Designing a minibinder against PaaE

A cysteine flanked by serine and glycine, in a loop rich in cysteines, is the most distinctive residue of this site on the bacterial ring-1,2-phenylacetyl-CoA epoxidase subunit PaaE. The structures and outcomes described here all came from computational prediction, and binding was never measured.

Target sequence: MLKNATLVVTLDGQMTTIDWKADELLLDALQAAGLNPPYSCRSGSCGACICTVESGDVEMRHNEVLDETDLAAGLVLACQSVARSSQVTVIF

Starting binder, 90 residues: DIRERHIKSGKRYANLLRERGLEVKDEREWEETLEVKGKKYPVRFLSWSYPSAERRYVYFAAFDKEGMILLPVDASLEEIKEAARERILR

Backbone model:
Amino acid sequence: MLKNATLVVTLDGQMTTIDWKADELLLDALQAAGLNPPYSCRSGSCGACICTVESGDVEMRHNEVLDETDLAAGLVLACQSVARSSQVTVIF
Amino acid sequence: DIRERHIKSGKRYANLLRERGLEVKDEREWEETLEVKGKKYPVRFLSWSYPSAERRYVYFAAFDKEGMILLPVDASLEEIKEAARERILR
């Protein structure tokens, strides 16, 4: 059984703590919490939803944008990311 | 201008790289009308190089098509435009 994660997000300088459901996409979790993060394609092909994972782990379902250097720097696509740790901190 | 959203996402990506201390060079924004199979597309472009990855990132937005293209860091304007035509053709 997968458990929800605690998501701490900074968006436009505002920090919010959100209950991130198992297998829920990061973009969906943010929108469900009433936030308006940047996005466009929702398919992992444009990069509009890029954010930085400051702590924790995520997995992307699809990624046509970010290269290995980006991934090493902690960049992920919010529209494709699901939680893979119990707590995740992201910055937009 | 509905093309502006996509171009802004490219600017945000370049800024995120800069915030991480990574070098982003030669950022340019322009508009050019491309012809694909006899049809004209007014395309907004944003391009910048990321030398440590040896790549040039090119965001393009026509009114009904948009995308991001990875090219060699030294890609010419002609190579950028041809790559965009190919993506619009898809």

Each mutant was made from the best design so far and compared with it. The starting binder could not be placed reliably on the target.

1. R5Q and L16F removed a charge and added a ring in the binder's first helix, while Y59H shrank a ring on its third strand. None of the old residues had assignable contacts. The mutant was predicted to bind more weakly and was dropped. Its placement was also uncertain, leaving no contacts to explain why.

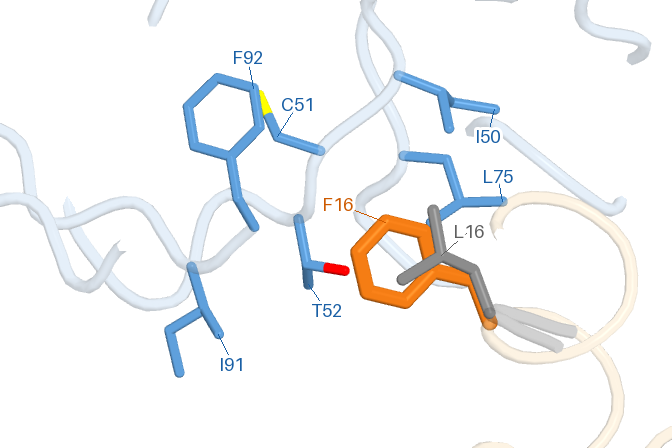
L16F near target I50, T52 and F92, with the old side chain gray, the new one orange and target residues blue. These views use one predicted model apiece and draw its polar contacts as dashes; a bond that most other predictions lack is treated as absent in the text.

2. Y50Q put an amide in a binder loop, and R55K exchanged one positive side chain for another on the third strand. Neither old residue had a defined partner. The pair was predicted to strengthen binding and was kept. The binder now docked, its K55 forming a salt bridge with target D67, which binder Q50 also grazed. Both plausibly suited this acidic patch, though their effects were not separated.

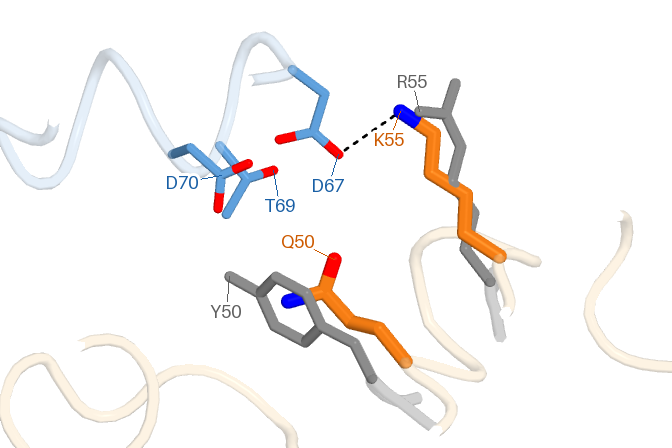
R55K and Y50Q beside target D67, T69 and D70.

3. R12Y, Q50Y and K55N came together. Binder R12, in the first helix, had hydrogen-bonded to the backbone of target A48 and I50 and lain against I50; the other two had contacted target D67. This was expected to be a much weaker binder and was discarded. It no longer docked reliably, perhaps because polar anchors went from both patches at once.

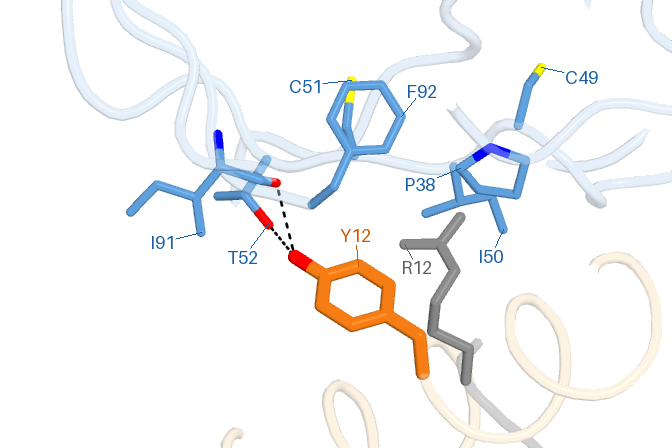
R12Y near target P38, C49 and I50.

4. S9N and L16M changed first-helix residues resting on target A48 and I50, respectively, and A53G trimmed a loop residue that brushed target D67. Predicted to bind more tightly, this became the best design so far. Binder N9 stayed on target A48, while binder M16 spread across target I50, C51 and T52. Binder Y57 gained hydrogen bonds to target D67 and D70, although bonds elsewhere were lost. Flexible methionine may have followed the target strand better than leucine, but it was not tested alone.

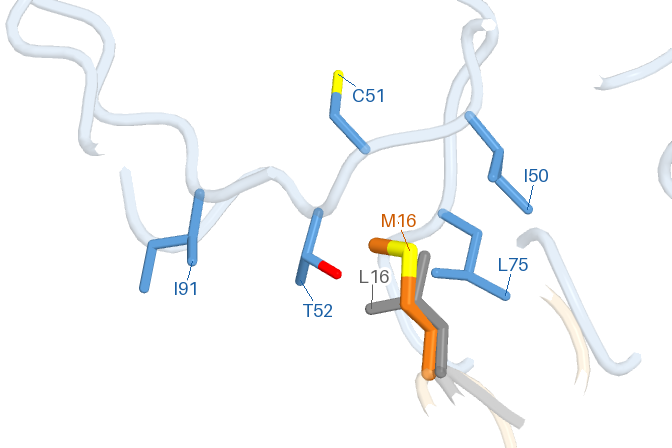
L16M beside target I50, C51 and T52.

5. L17F enlarged a first-helix residue that skimmed target D70 and L75, while K55E and R90A replaced the salt-bridge partners of target D67 and E64. The mutations were predicted to weaken binding greatly and were dropped. No dependable docking remained. Losing positive charge and presenting a carboxylate to an acidic surface was the likely cause.

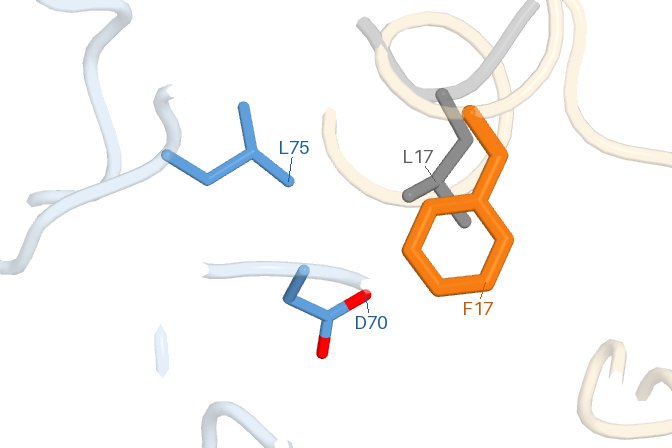
L17F next to target D70 and L75.

6. L70N replaced a fourth-strand leucine in marginal contact with target V65 and D67. The mutant was expected to be a stronger binder and was carried forward. The asparagine hydrogen-bonded to the backbone of target V65, which a leucine side chain cannot do, and this probably explained the gain. Elsewhere, binder L22 settled against target A73, and binder Y57 lost its bond to target D67.

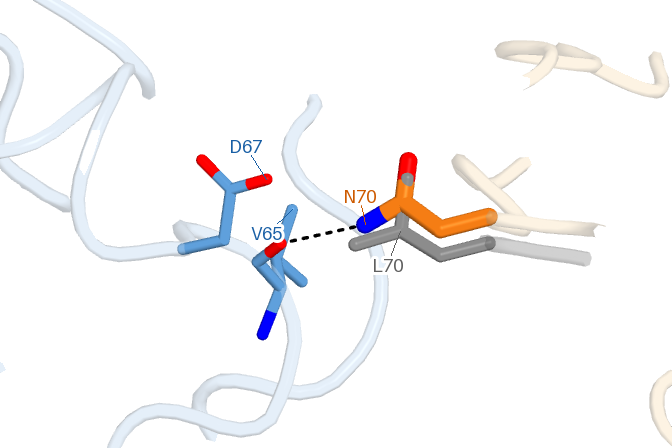
L70N beside target V65 and D67.

7. Y13F and K55F introduced phenylalanines. Binder Y13, in the first helix, had lain on target I50 and V65 and hydrogen-bonded to target D70; binder K55 had paired with target D67. Binding was predicted to weaken, so neither was kept. Binder F13 touched target G47, I50, V65 and L66 but lacked the hydrogen bond, and binder F55 found no lasting partner. Broader packing apparently did not repay the lost polar contacts.

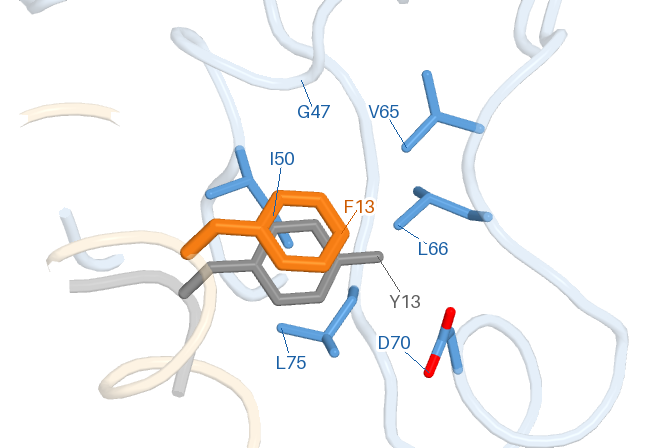
Y13F among target I50, V65, L66 and D70.

8. Y13N shortened that same tyrosine, L17Y enlarged the leucine bordering target D70 and L75, and M68V altered the fourth strand. Binder M68 had rested on target V65 and shared a backbone hydrogen bond with target C46. The mutant was predicted to bind far more weakly and was set aside. The binder shifted: its N13 bonded to the backbone of target A48, its Y17 bonded to target D70, and its R12 lost contacts with target A48 and I50. The smaller residues at 13 and 68 may have failed to hold the original seating.

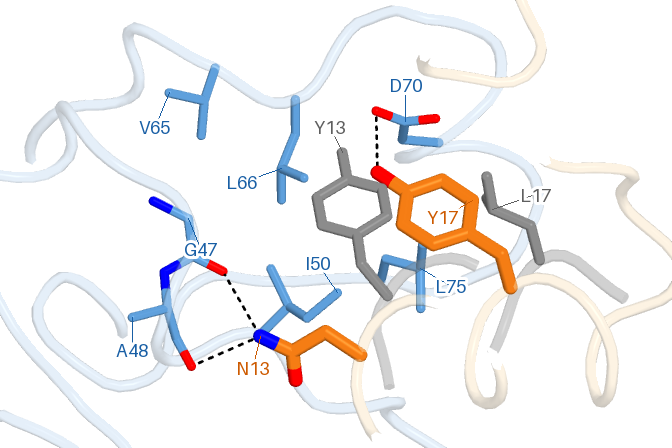
Y13N and L17Y near target A48, I50, D70 and L75.

9. R90V replaced the binder's C-terminal arginine, which had formed a salt bridge with target E64. It was predicted to weaken binding, and the arginine stayed. Valine made no persistent contact. Because the mutation came alone, it suggested fairly directly that this charge pair was useful.

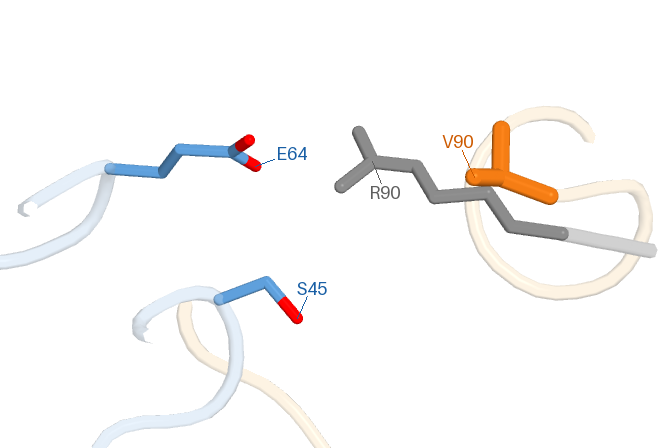
R90V near target S45 and E64.

10. F63K put a charge at a binder loop position with no regular target contact. This mutant was predicted to bind more tightly and became the best design so far. The lysine did not engage the target either. Binder Q50 gained hydrogen bonds to target D67 and D70, binder Y57 switched from target D70 to the V65 backbone, and binder K55 lost its salt bridge. Added positive charge may have suited the acidic site, but no direct contact explained the result.

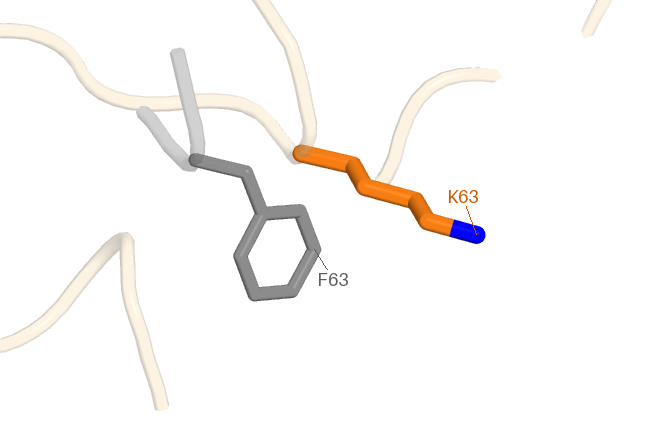
F63K, with no target residue close enough to be drawn.

11. I2L in the first helix, K37N in a loop and F60L in the third strand all changed residues without stable target contacts. The result was expected to be a much weaker binder and was not retained. The new residues also stayed clear of the target, yet binder Q50 lost its bonds to target D67 and D70 and the first helix's contacts changed. An indirect effect through the binder's fold was possible, but the cause remained unclear.

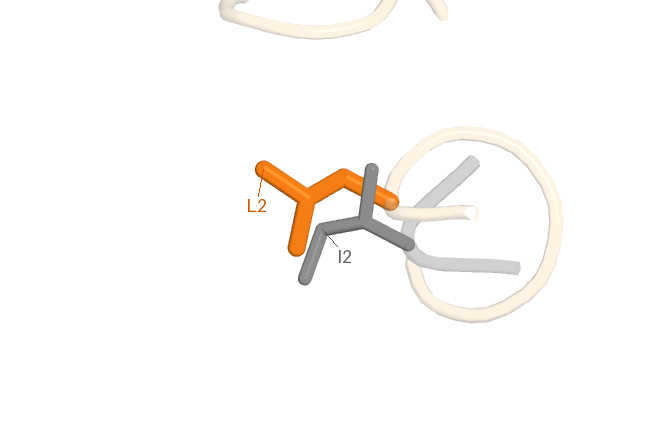
I2L, with no target residue near enough to show.

12. I2L returned alongside Y57A and Y59M, which removed third-strand tyrosines hydrogen-bonded to the backbone of target V65 and C46, respectively. Together they were predicted to strengthen binding, and all were kept. Binder A57 had no lasting contact, and binder L2 and M59 only grazed target S40 and C46. However, binder H6 now lay against target C46 and bonded to its backbone, while binder P51 met target T69. Removing the bulky rings may have let neighbouring parts settle closer.

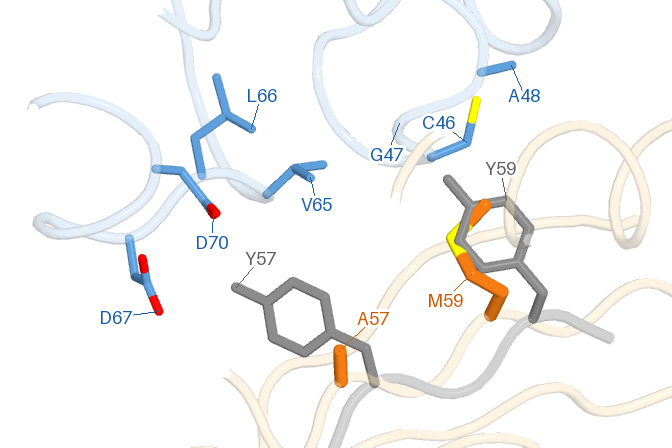
Y57A and Y59M near target C46, V65 and D67.

13. L17M changed a leucine resting on target L75, L22F a loop leucine brushing target T69 and A73, and R87K a second-helix arginine bonded to the backbone of target S45. The mutant was predicted to bind more weakly and was dropped. Binder M17 and F22 made fuller contact around target A73, binder K87 paired with target E64, and binder K55 with target D67 and D70. Those gains may have been outweighed by losing the arginine's bond, binder Q50's bond to target D67 and binder P51's contact with target T69.

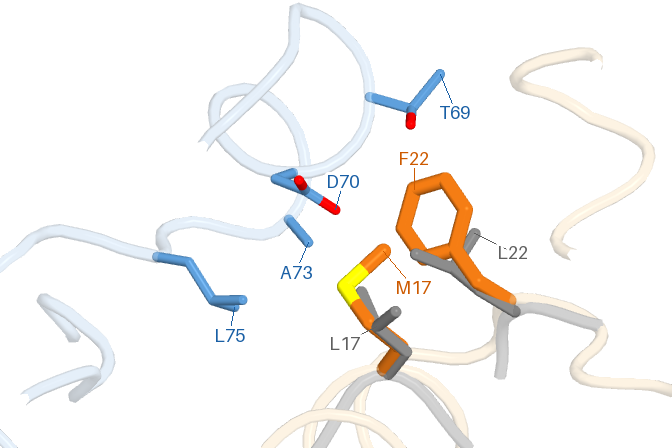
L17M and L22F beside target T69, D70, A73 and L75.

14. L22Q and M59Y changed residues lightly touching the target, at T69 and A73 and at C46, respectively. E66I replaced a fourth-strand glutamate that had lain on target S40 and C46 and hydrogen-bonded to target S40 and the C41 backbone. Much weaker binding was predicted, and none was kept. The binder could no longer be placed with confidence. Isoleucine's inability to replace those bonds seemed a likely contributor, since earlier designs had docked with tyrosine at 59.

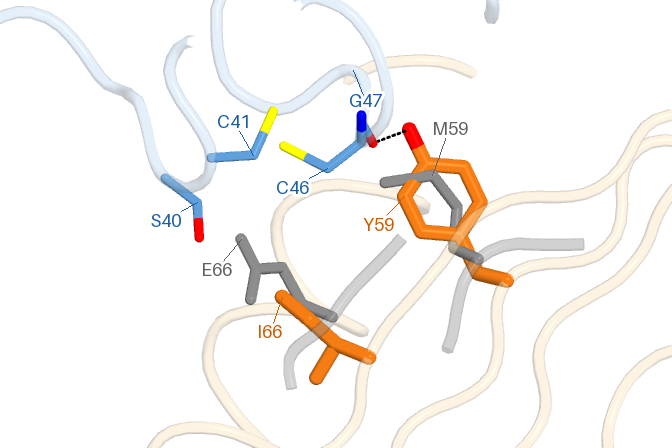
E66I and M59Y near target S40, C41 and C46.

15. M16Y and N70W put large rings where methionine had covered target I50 and C51 and asparagine had bonded to the target's V65 backbone. The pair was predicted to weaken binding sharply and was discarded. Binder Y16 packed widely and hydrogen-bonded to target T52 and I91, while binder W70 lay on target V65 and D67 without the backbone bond. Binder H6, E66 and M68 all lost bonds to the target's cysteine-rich loop, suggesting that the added bulk levered the binder away from it.

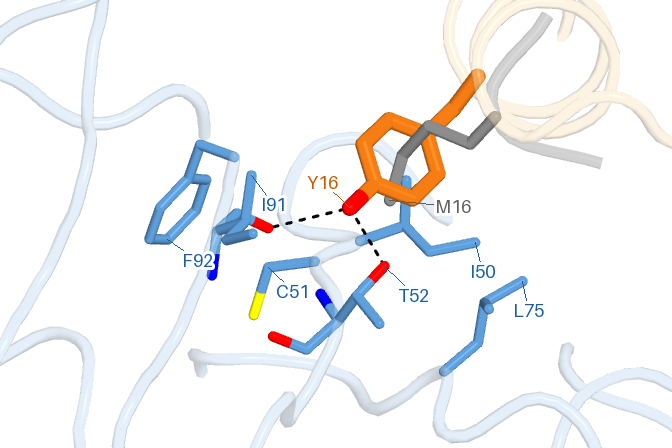
M16Y among target I50, T52, I91 and F92.

16. R12V removed the arginine bonded to the backbone of target A48 and I50, and Y13N the ring spanning target I50, V65, D70 and L75. M68W enlarged a residue that lay on target C46 and V65 and paired backbones with target S45. This was expected to be a far weaker binder and was dropped. It had no reliable placement, probably because the first helix lost its anchors, with tryptophan perhaps adding crowding.

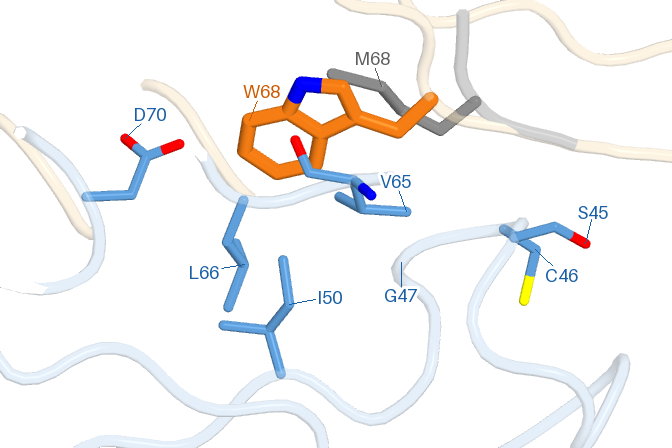
M68W near target S45, C46 and V65.

The best design overall was mutant 12, which carried I2L, S9N, L16M, Y50Q, A53G, R55K, Y57A, Y59M, F63K and L70N. It was predicted to bind far more tightly than the start, with a confidently modelled interface.

Final sequence: DLRERHIKNGKRYANMLRERGLEVKDEREWEETLEVKGKKYPVRFLSWSQPSGEKRAVMFAAKDKEGMINLPVDASLEEIKEAARERILR

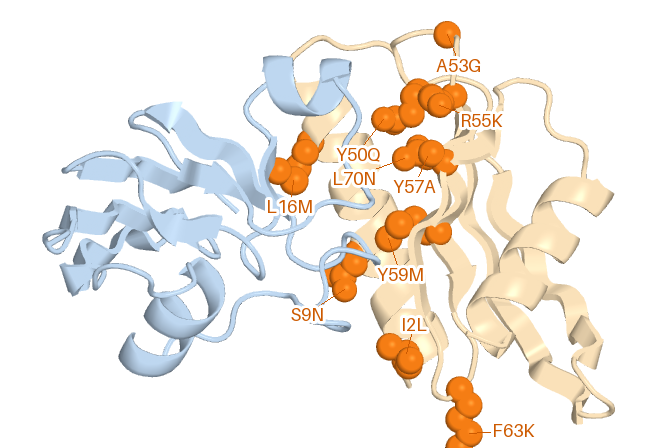
The final complex, with the target pale blue, the binder pale orange and side chains that differ from the start as orange spheres.

The predictions favored a binder that hydrogen-bonds to the target's exposed backbone while covering the nonpolar patch of target I50, V65 and L75. On the binder's first helix, that meant a long hydrogen-bond donor at R12, a hydroxyl-bearing ring at Y13 to reach target D70, and moderately sized nonpolar residues at M16 and L17. Binder H6, E66 and R87 held the cysteine-rich loop through polar contacts, helped by the backbone and flexible side chain of binder M68. Along the acidic stretch, the predictions favored amides at binder Q50 and N70 and a positive R90 facing target E64; binder R20 similarly paired with target E54.

They disfavored removing these polar anchors, placing negative charge opposite target D67, and installing large rings at binder positions 16 and 70 together, even when new contacts appeared. Positions away from the interface could not be assumed neutral. Only binder positions 63, 70 and 90 were tested singly, so the other preferences rested on grouped mutations or modelled contacts alone.